# Mutations in a minibinder against a peptidase MA-like domain

The target was a peptidase MA-like domain-containing protein from unclassified Candidatus Omnitrophota.

Target sequence: MRLRKYLILIAIVYLSISAKSAYSQEENSSVFSSKFCTVFYDNEVDLKRVNRRINLGFSNFYSPRKYSERAELSIENTLADKLDSIFNKAEEILDMYPAKIHVAINIYKTQKELNKVYEEFFNEPNTAVSFYIYKTNTIYTVESQLNENILAHEMAHCIIDHYFVILPPRKIQEMLAVYVDVHLKD

Starting binder: MRKSRSREEEERLARQLSVLKRVENIVEPIISSGVRSRYSSEKFKFDSDDLDLVREWIEKIESA

Modelled complex:
């Protein structure tokens, strides 16, 4: 019976999914959500530093929560609004609005942690400061490197991958993500 | 030989074809400018052969 081989293959796939889930379920991590994003971050991550690294300026960003007249928001709500602003801008630049789109964002404390995640997916060394994985619908990034341009670039991959029935070739997907990056603050 | 499409499918295809025309207009300046991804682990060199990739992809969508 070859059932043992199939159980091993199923266990390998399950372990890969559980590793992502275990990260999001660990007692050392926290979570918050917005319209477009669910953010998982290590407790060692300084959200005030993350907030300072995301600079939208006085450009043409729009936030769905703009009409709220609440008092000063928590740091998580401030970040949620910023992330939704970037995501909405990426949709506008691409002119792509997939229905019910949502993305997970994993923020790691160190590049070493991010590189380990990359190596688990690709079995090769990482040279990127951020990446998007369609299978997990997750942007993987690091506290010290993230900014509005990096996030917009990876959000573009999420948008493109959920907009088209027949996906563009990888090279064309990257061109579109570069376009979003270059035009983010026009 | 072509199967008929629902109204919803035709509307979706029309929106995608409008975006595909925009994609062609995006790709050409990127190729000529030599802009690179600053953050991706994939270091692509963009060139005129990439227009063929766009056209091949559009043909697949149109024939779907």
């Amino acid at each position: 019976m070859r059932l043992r081989k199939y159980l091993i293959l199923i266990a390998i796939v399950y372990l890969s999914i559980s590793a992502k889930s275990a990260y999001s379920q660990e007692e050392n991590s926290s979570v918050f959500s917005s319209k477009f994003c669910t953010v998982f971050y290590d407790n060692e991550v300084d959200l005030k530093r993350v907030n300072r690294r995301i600079n939208l300026g006085f450009s043409n960003f729009y936030s769905p929560r703009k009409y709220s007249e609440r008092a000063e928001l928590s740091i998580e709500n401030t970040l949620a609004d910023k992330l939704d602003s970037i995501f909405n801008k990426a949709e506008e630049i691409l002119d792509m609005y997939p229905a019910k789109i949502h993305v997970a964002i994993n923020i790691y404390k160190t590049q070493k942690e991010l590189n380990k995640v990359y190596e688990e997916f690709f079995n090769e060394p990482n040279t990127a400061v951020s990446f998007y994985i369609y299978k997990t619908n997750t942007i993987y990034t690091v506290e010290s490197q993230l900014n509005e341009n990096i996030l917009a670039h990876e959000m573009a991959h999420c948008i493109i991958d959920h907009y088209f029935v027949i996906l563009p070739p990888r090279k064309i997907q990257e061109m579109l993500a570069v376009y979003v990056d270059v035009h983010l603050k026009d | 030989m072509r199967k008929s499409r629902s109204r919803e499918e035709e509307e979706r295809l029309a929106r995608q074809l409008s975006v595909l025309k925009r994609v062609e207009n995006i790709v050409e300046p990127i190729i000529s400018s030599g802009v690179r991804s600053r953050y991706s682990s994939e270091k692509f060199k963009f060139d005129s052969d990439d227009l063929d990739l766009v056209r091949e992809w559009i043909e697949k969508i149109e024939s779907a």

Every structure and effect on binding described here was computed by a predictive model, and none was measured.

## Around target K171 and M175

The first mutant, I to V at position 30 with L to H at position 53, ranked level with the template, the best design so far, which was retained until outranked. In binder helix 1, valine kept the isoleucine's contacts with target M175 and Y179. In helix 3, leucine had rested against target K171 and I172, whereas histidine only grazed I172, suggesting that the leucine contributed little.

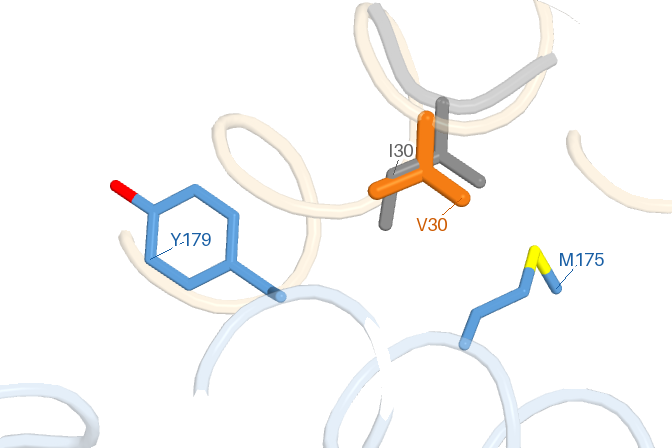
I to V at binder position 30 beside target M175 and Y179, with the old side chain gray, the new one orange and target residues blue. Only one of the repeated predictions is pictured each time, with dashes for its possible hydrogen bonds; the description keeps to bonds found in a majority of the models.

Y to T at position 39 with F to Q at position 44 left predicted binding about the same. In helix 2, T39 kept the contact with target I150 and added a hydrogen bond to H153. In the binder's loop, F44 had lain along target R170, K171 and E174, but glutamine reached only K171. Gain and loss may have cancelled.

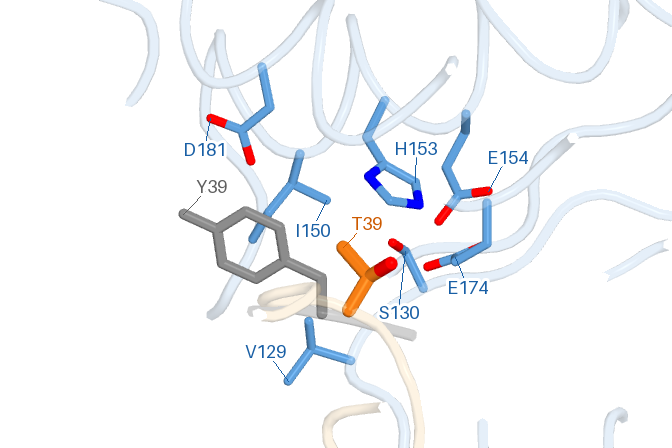
Y to T at position 39, with target I150, H153 and E174.

I to M at position 30 with D to E at position 50 was predicted to weaken binding. The binder could no longer be placed reliably. In helix 3, D50 had touched target M175 and formed a salt bridge with K171. Glutamate preserves the charge but is longer, so geometry may have mattered, although the methionine could equally have been responsible.

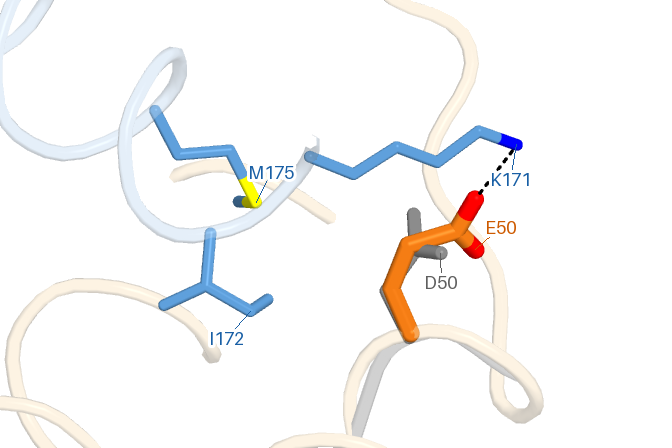
D to E at position 50, with target K171, I172 and M175.

V to D at position 19 with D to L at position 50 also ranked lower. Again the binding mode was uncertain. Leucine could not form the salt bridge, and aspartate brought a charge to helix 1 where valine had nestled against target M96 and Y163. Either mutation could have been costly.

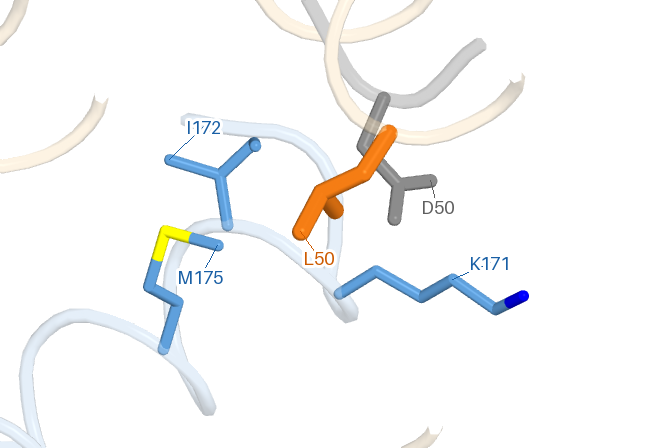
D to L at position 50, with target K171, I172 and M175.

With S to A at position 37 and S to T at position 41, the modelled interface neither improved nor deteriorated. Position 37, in helix 2, lost its hydrogen bond to target E174, but binder S40 formed one instead, perhaps compensating. In the loop, T41 stayed against target A128 and lost the serine's hydrogen bond to Y118, which appeared dispensable.

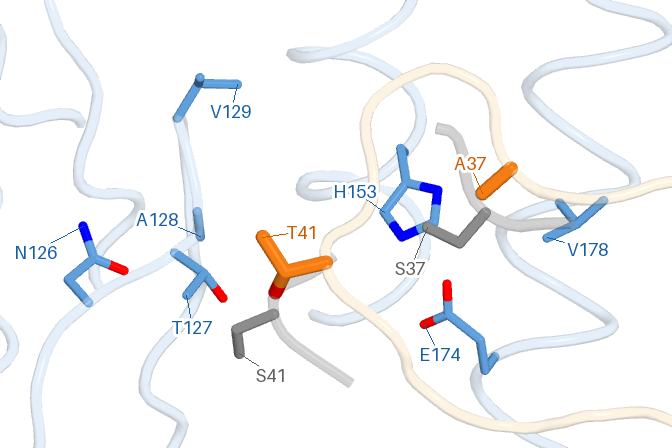
S to T at position 41 and S to A at position 37, with target A128, H153, E174 and V178.

## The third helix and the middle of the first

R to E at position 7 with L to D at position 53 was predicted to strengthen binding greatly, and this mutant became the template. Position 7, in helix 1, made no lasting target contact in either form. D53 lay against target P169 instead of K171 and I172, and the binder shifted. Its R38 reached target V182, its Y39 moved from I150 to V178 and Y179, and its S37 left E174. Helix 2 may have found a better seat, and added negative charge may have suited the nearby target K171, but the mutations were not tested separately.

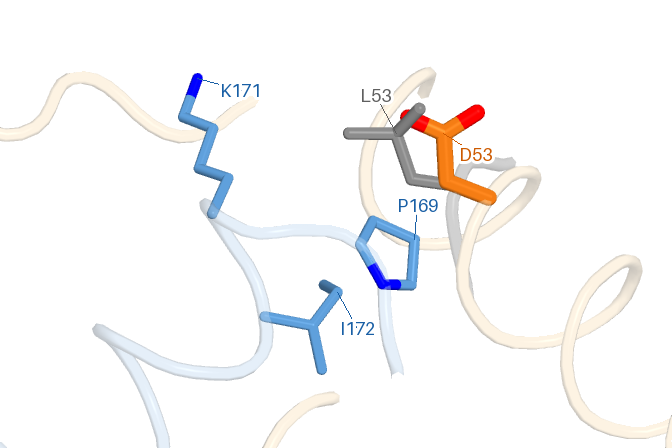
L to D at position 53, with target P169, K171 and I172.

The modelled interface deteriorated with I to V at position 30 and K to E at position 60. V30 touched target Y179 as well as M175, and E60, in helix 3, pressed against target I166, which lysine had only brushed. However, binder R38 and Y39 lost their new nonpolar contacts, while S37 and R38 returned to target E174 and D181. This partial reversal of helix 2 may explain the decline.

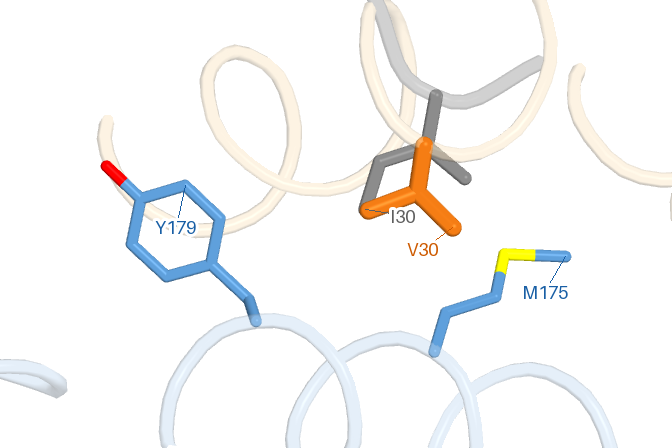
I to V at position 30, with target M175 and Y179.

D to Q at position 49, paired with the same K to E at position 60, made no appreciable difference to the ranking. Position 49, in helix 3, had no steady partner before or after, and E60 again met target I166. This pointed to V30 as the likelier cause of the preceding decline, although the starting design had tolerated it.

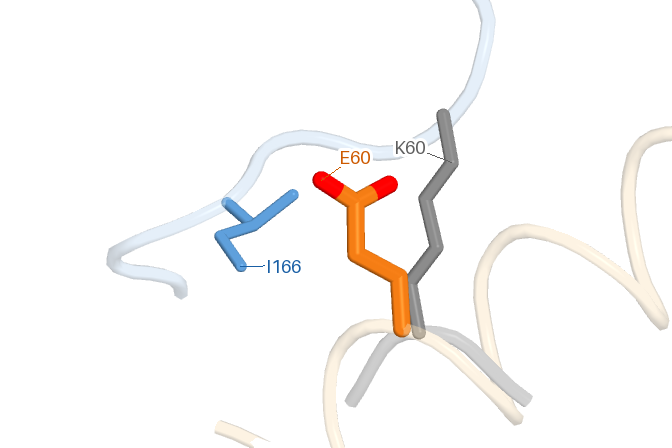
K to E at position 60, with target I166.

I to E at position 26 with I to V at position 31, both in helix 1, ranked far lower. I26 had lain against target L176 and Y179, whereas glutamate offered only a hydrogen bond to Y179. Position 31 moved from target M175 to V178, the binder shifted, and its I30 also lost M175. A charge on this nonpolar surface was a plausible cause, though the smaller valine may have contributed.

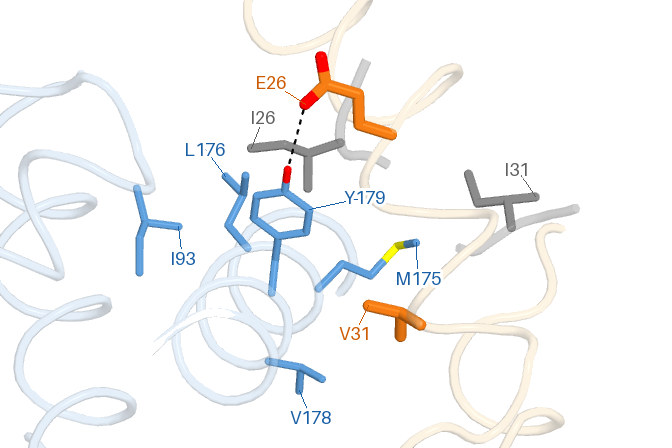
I to E at position 26 and I to V at position 31, with target M175, L176, V178 and Y179.

Predicted binding weakened sharply with S to K at position 18 and D to V at position 50. No dependable complex emerged. S18, in helix 1, had only skimmed target D95, while D50 had held the salt bridge to K171. Every replacement of D50 had now accompanied an uncertain placement, implicating that aspartate, although it was never mutated alone.

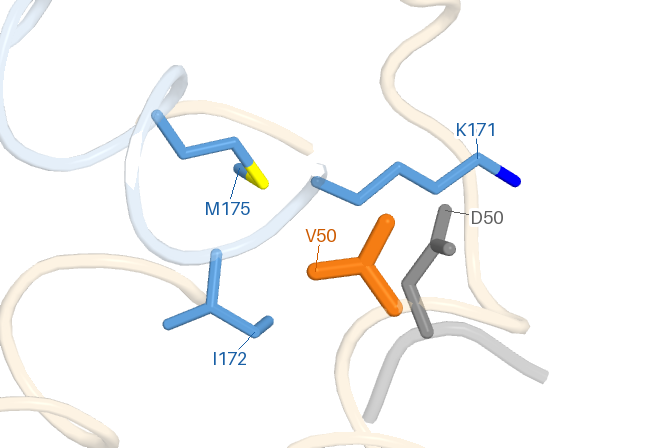
D to V at position 50, with target K171, I172 and M175.

## Along target Y163 to I166

L to A at position 20 with S to E at position 37 improved the modelled interface and was carried forward. Position 20, in helix 1, only grazed target F164 in either form, and position 37 had no steady contact. The gain appeared at binder Q16, which settled against target Y163 and F164 and hydrogen-bonded to the Y163 backbone, while binder I26 lost L176. Alanine may have let the helix approach more closely, but a contribution from E37 could not be excluded.

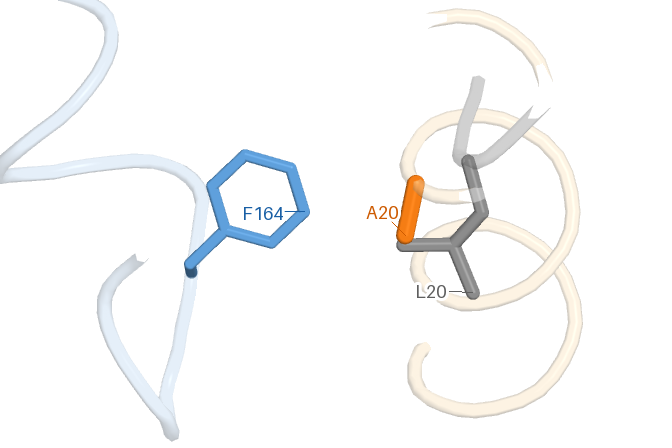
L to A at position 20, with target F164.

R to V at position 15 with K to R at position 60 ranked alongside the template. Position 15, in helix 1, remained at the fringe of target Y163. Arginine lay against target I166 as lysine had, presumably because both offer a long aliphatic stem.

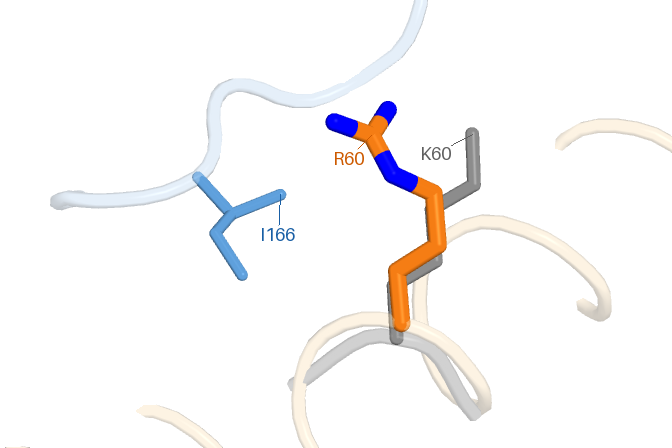
K to R at position 60, with target I166.

R to E at position 15, again with K to R at position 60, likewise left predicted binding essentially unchanged. R60 kept its contact, and E15 gained a hydrogen bond to target Y163, but binder Q16 stopped resting against that residue. Position 15 thus seemed indifferent to charge.

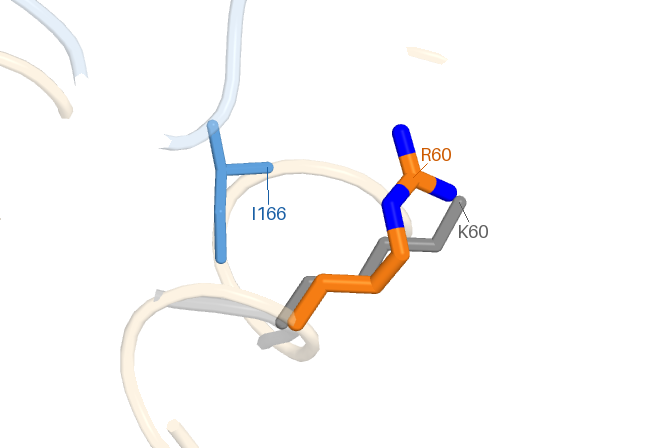
K to R at position 60 in the mutant carrying E15, with target I166.

The modelled interface held steady with Q to M at position 16 and V to I at position 19. Methionine kept target F164 but lost Y163 and the glutamine's hydrogen bonds to the backbone of Y163 and V165. I19 added target D95 to its contacts with M96 and Y163, and binder I26 regained L176, possibly offsetting the loss.

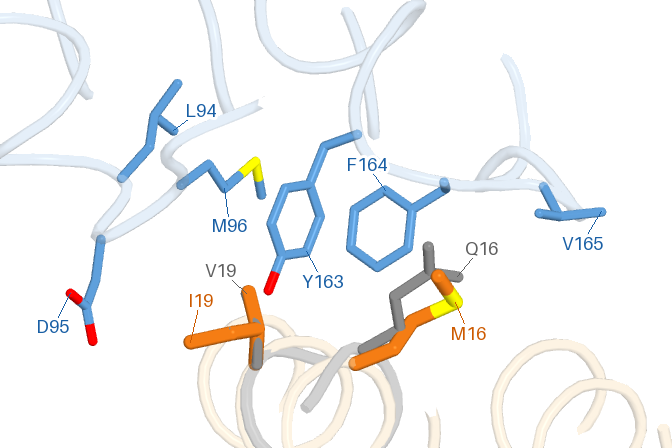
V to I at position 19 and Q to M at position 16, with target D95, M96, Y163, F164 and V165.

Q to K at position 16 with I to T at position 30 was predicted to weaken binding. K16 retained the hydrogen bond to target Y163 but lost F164 and V165, and T30 kept M175 but not Y179. The binder shifted, its I31 leaving M175 and its Y39 losing Y179 and a hydrogen bond to H183. Since losing Q16 had just been tolerated, the small, polar threonine was the more suspect mutation.

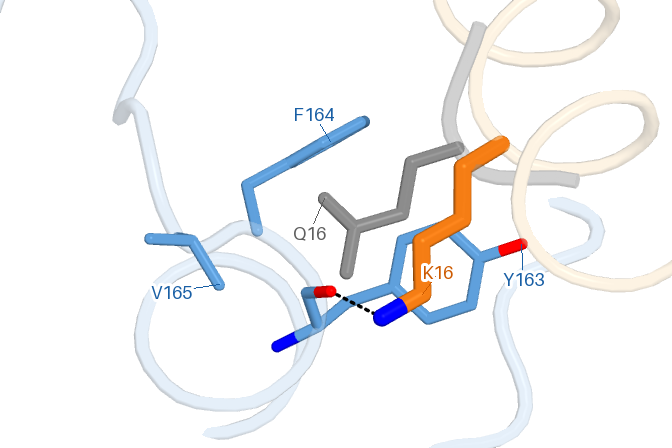
Q to K at position 16, with target Y163, F164 and V165.

## Beside target D95 and M175

R to Y at position 22 with F to Y at position 46 ranked higher and became the template. In helix 1, position 22 exchanged a salt bridge with target D95 for contacts with L94 and D95 and a hydrogen bond to the I93 backbone. In the loop, Y46 kept the phenylalanine's contacts with target K171 and M175 and added hydrogen bonds to their backbone. Binder V19 also gained D95, and I26 regained L176. Both tyrosines combined packing with hydrogen bonding, so either could have produced the gain.

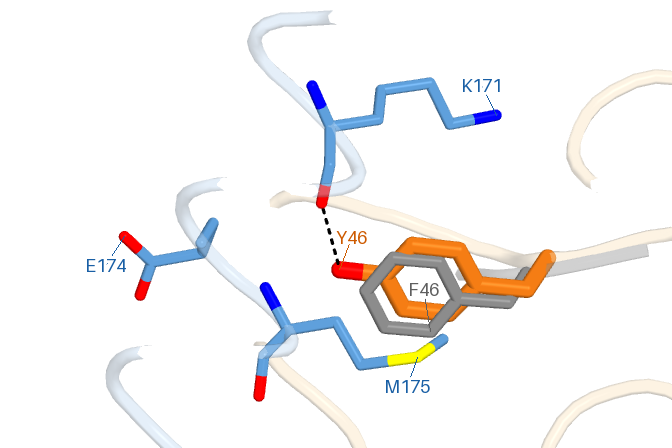
F to Y at position 46, with target K171, E174 and M175.

Y to N at position 22 with V to D at position 27 was predicted to weaken binding severely. The model found no convincing placement. Asparagine removed the ring beside target L94, and aspartate put a charge in helix 1 where valine had met target I172 and M175. Both mutations plausibly disrupted nonpolar packing.

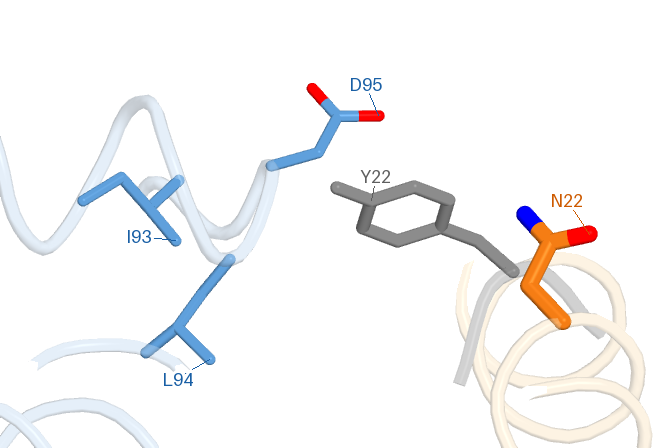
Y to N at position 22, with target I93, L94 and D95.

## The interface as a whole

The best design carried E7, A20, Y22, E37, Y46 and D53. It ranked far higher than the starting binder, and its interface was predicted with confidence.

Final binder: MRKSRSEEEEERLARQLSVAKYVENIVEPIISSGVRERYSSEKFKYDSDDLDDVREWIEKIESA

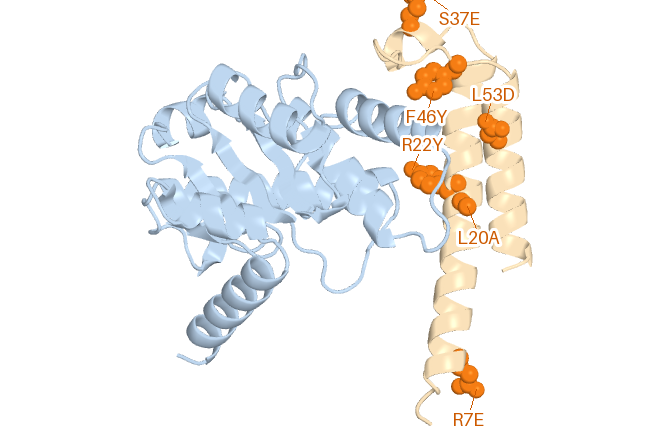
The final complex, with the target pale blue, the binder pale orange and side chains that differ from the start as orange spheres.

The predictions favored a nonpolar face on binder helix 1, with V19 against target M96, Y163 and F164, and V23, I26, V27, I30 and I31 covering target I172, M175, L176 and Y179. Binder R38 and Y39 extended the interface to target V182 and H183. In helix 3, V54 met target I172, and W57 spanned the target loop from F164 to P169 and hydrogen-bonded to its backbone, although neither was mutated.

Around this core, the predictions favored aspartate at position 50 for the salt bridge to target K171 and, as paired mutations, tyrosines at 22 and 46, alanine at 20 with glutamate at 37, and aspartate at 53 with glutamate at 7. Positions 15, 49 and 60 appeared permissive. The mutations to avoid, though each was seen only with a partner, were acidic residues at 19, 26 or 27, a small polar residue at 22, any tested replacement of D50 and, once helix 2 had shifted, a smaller side chain at 30.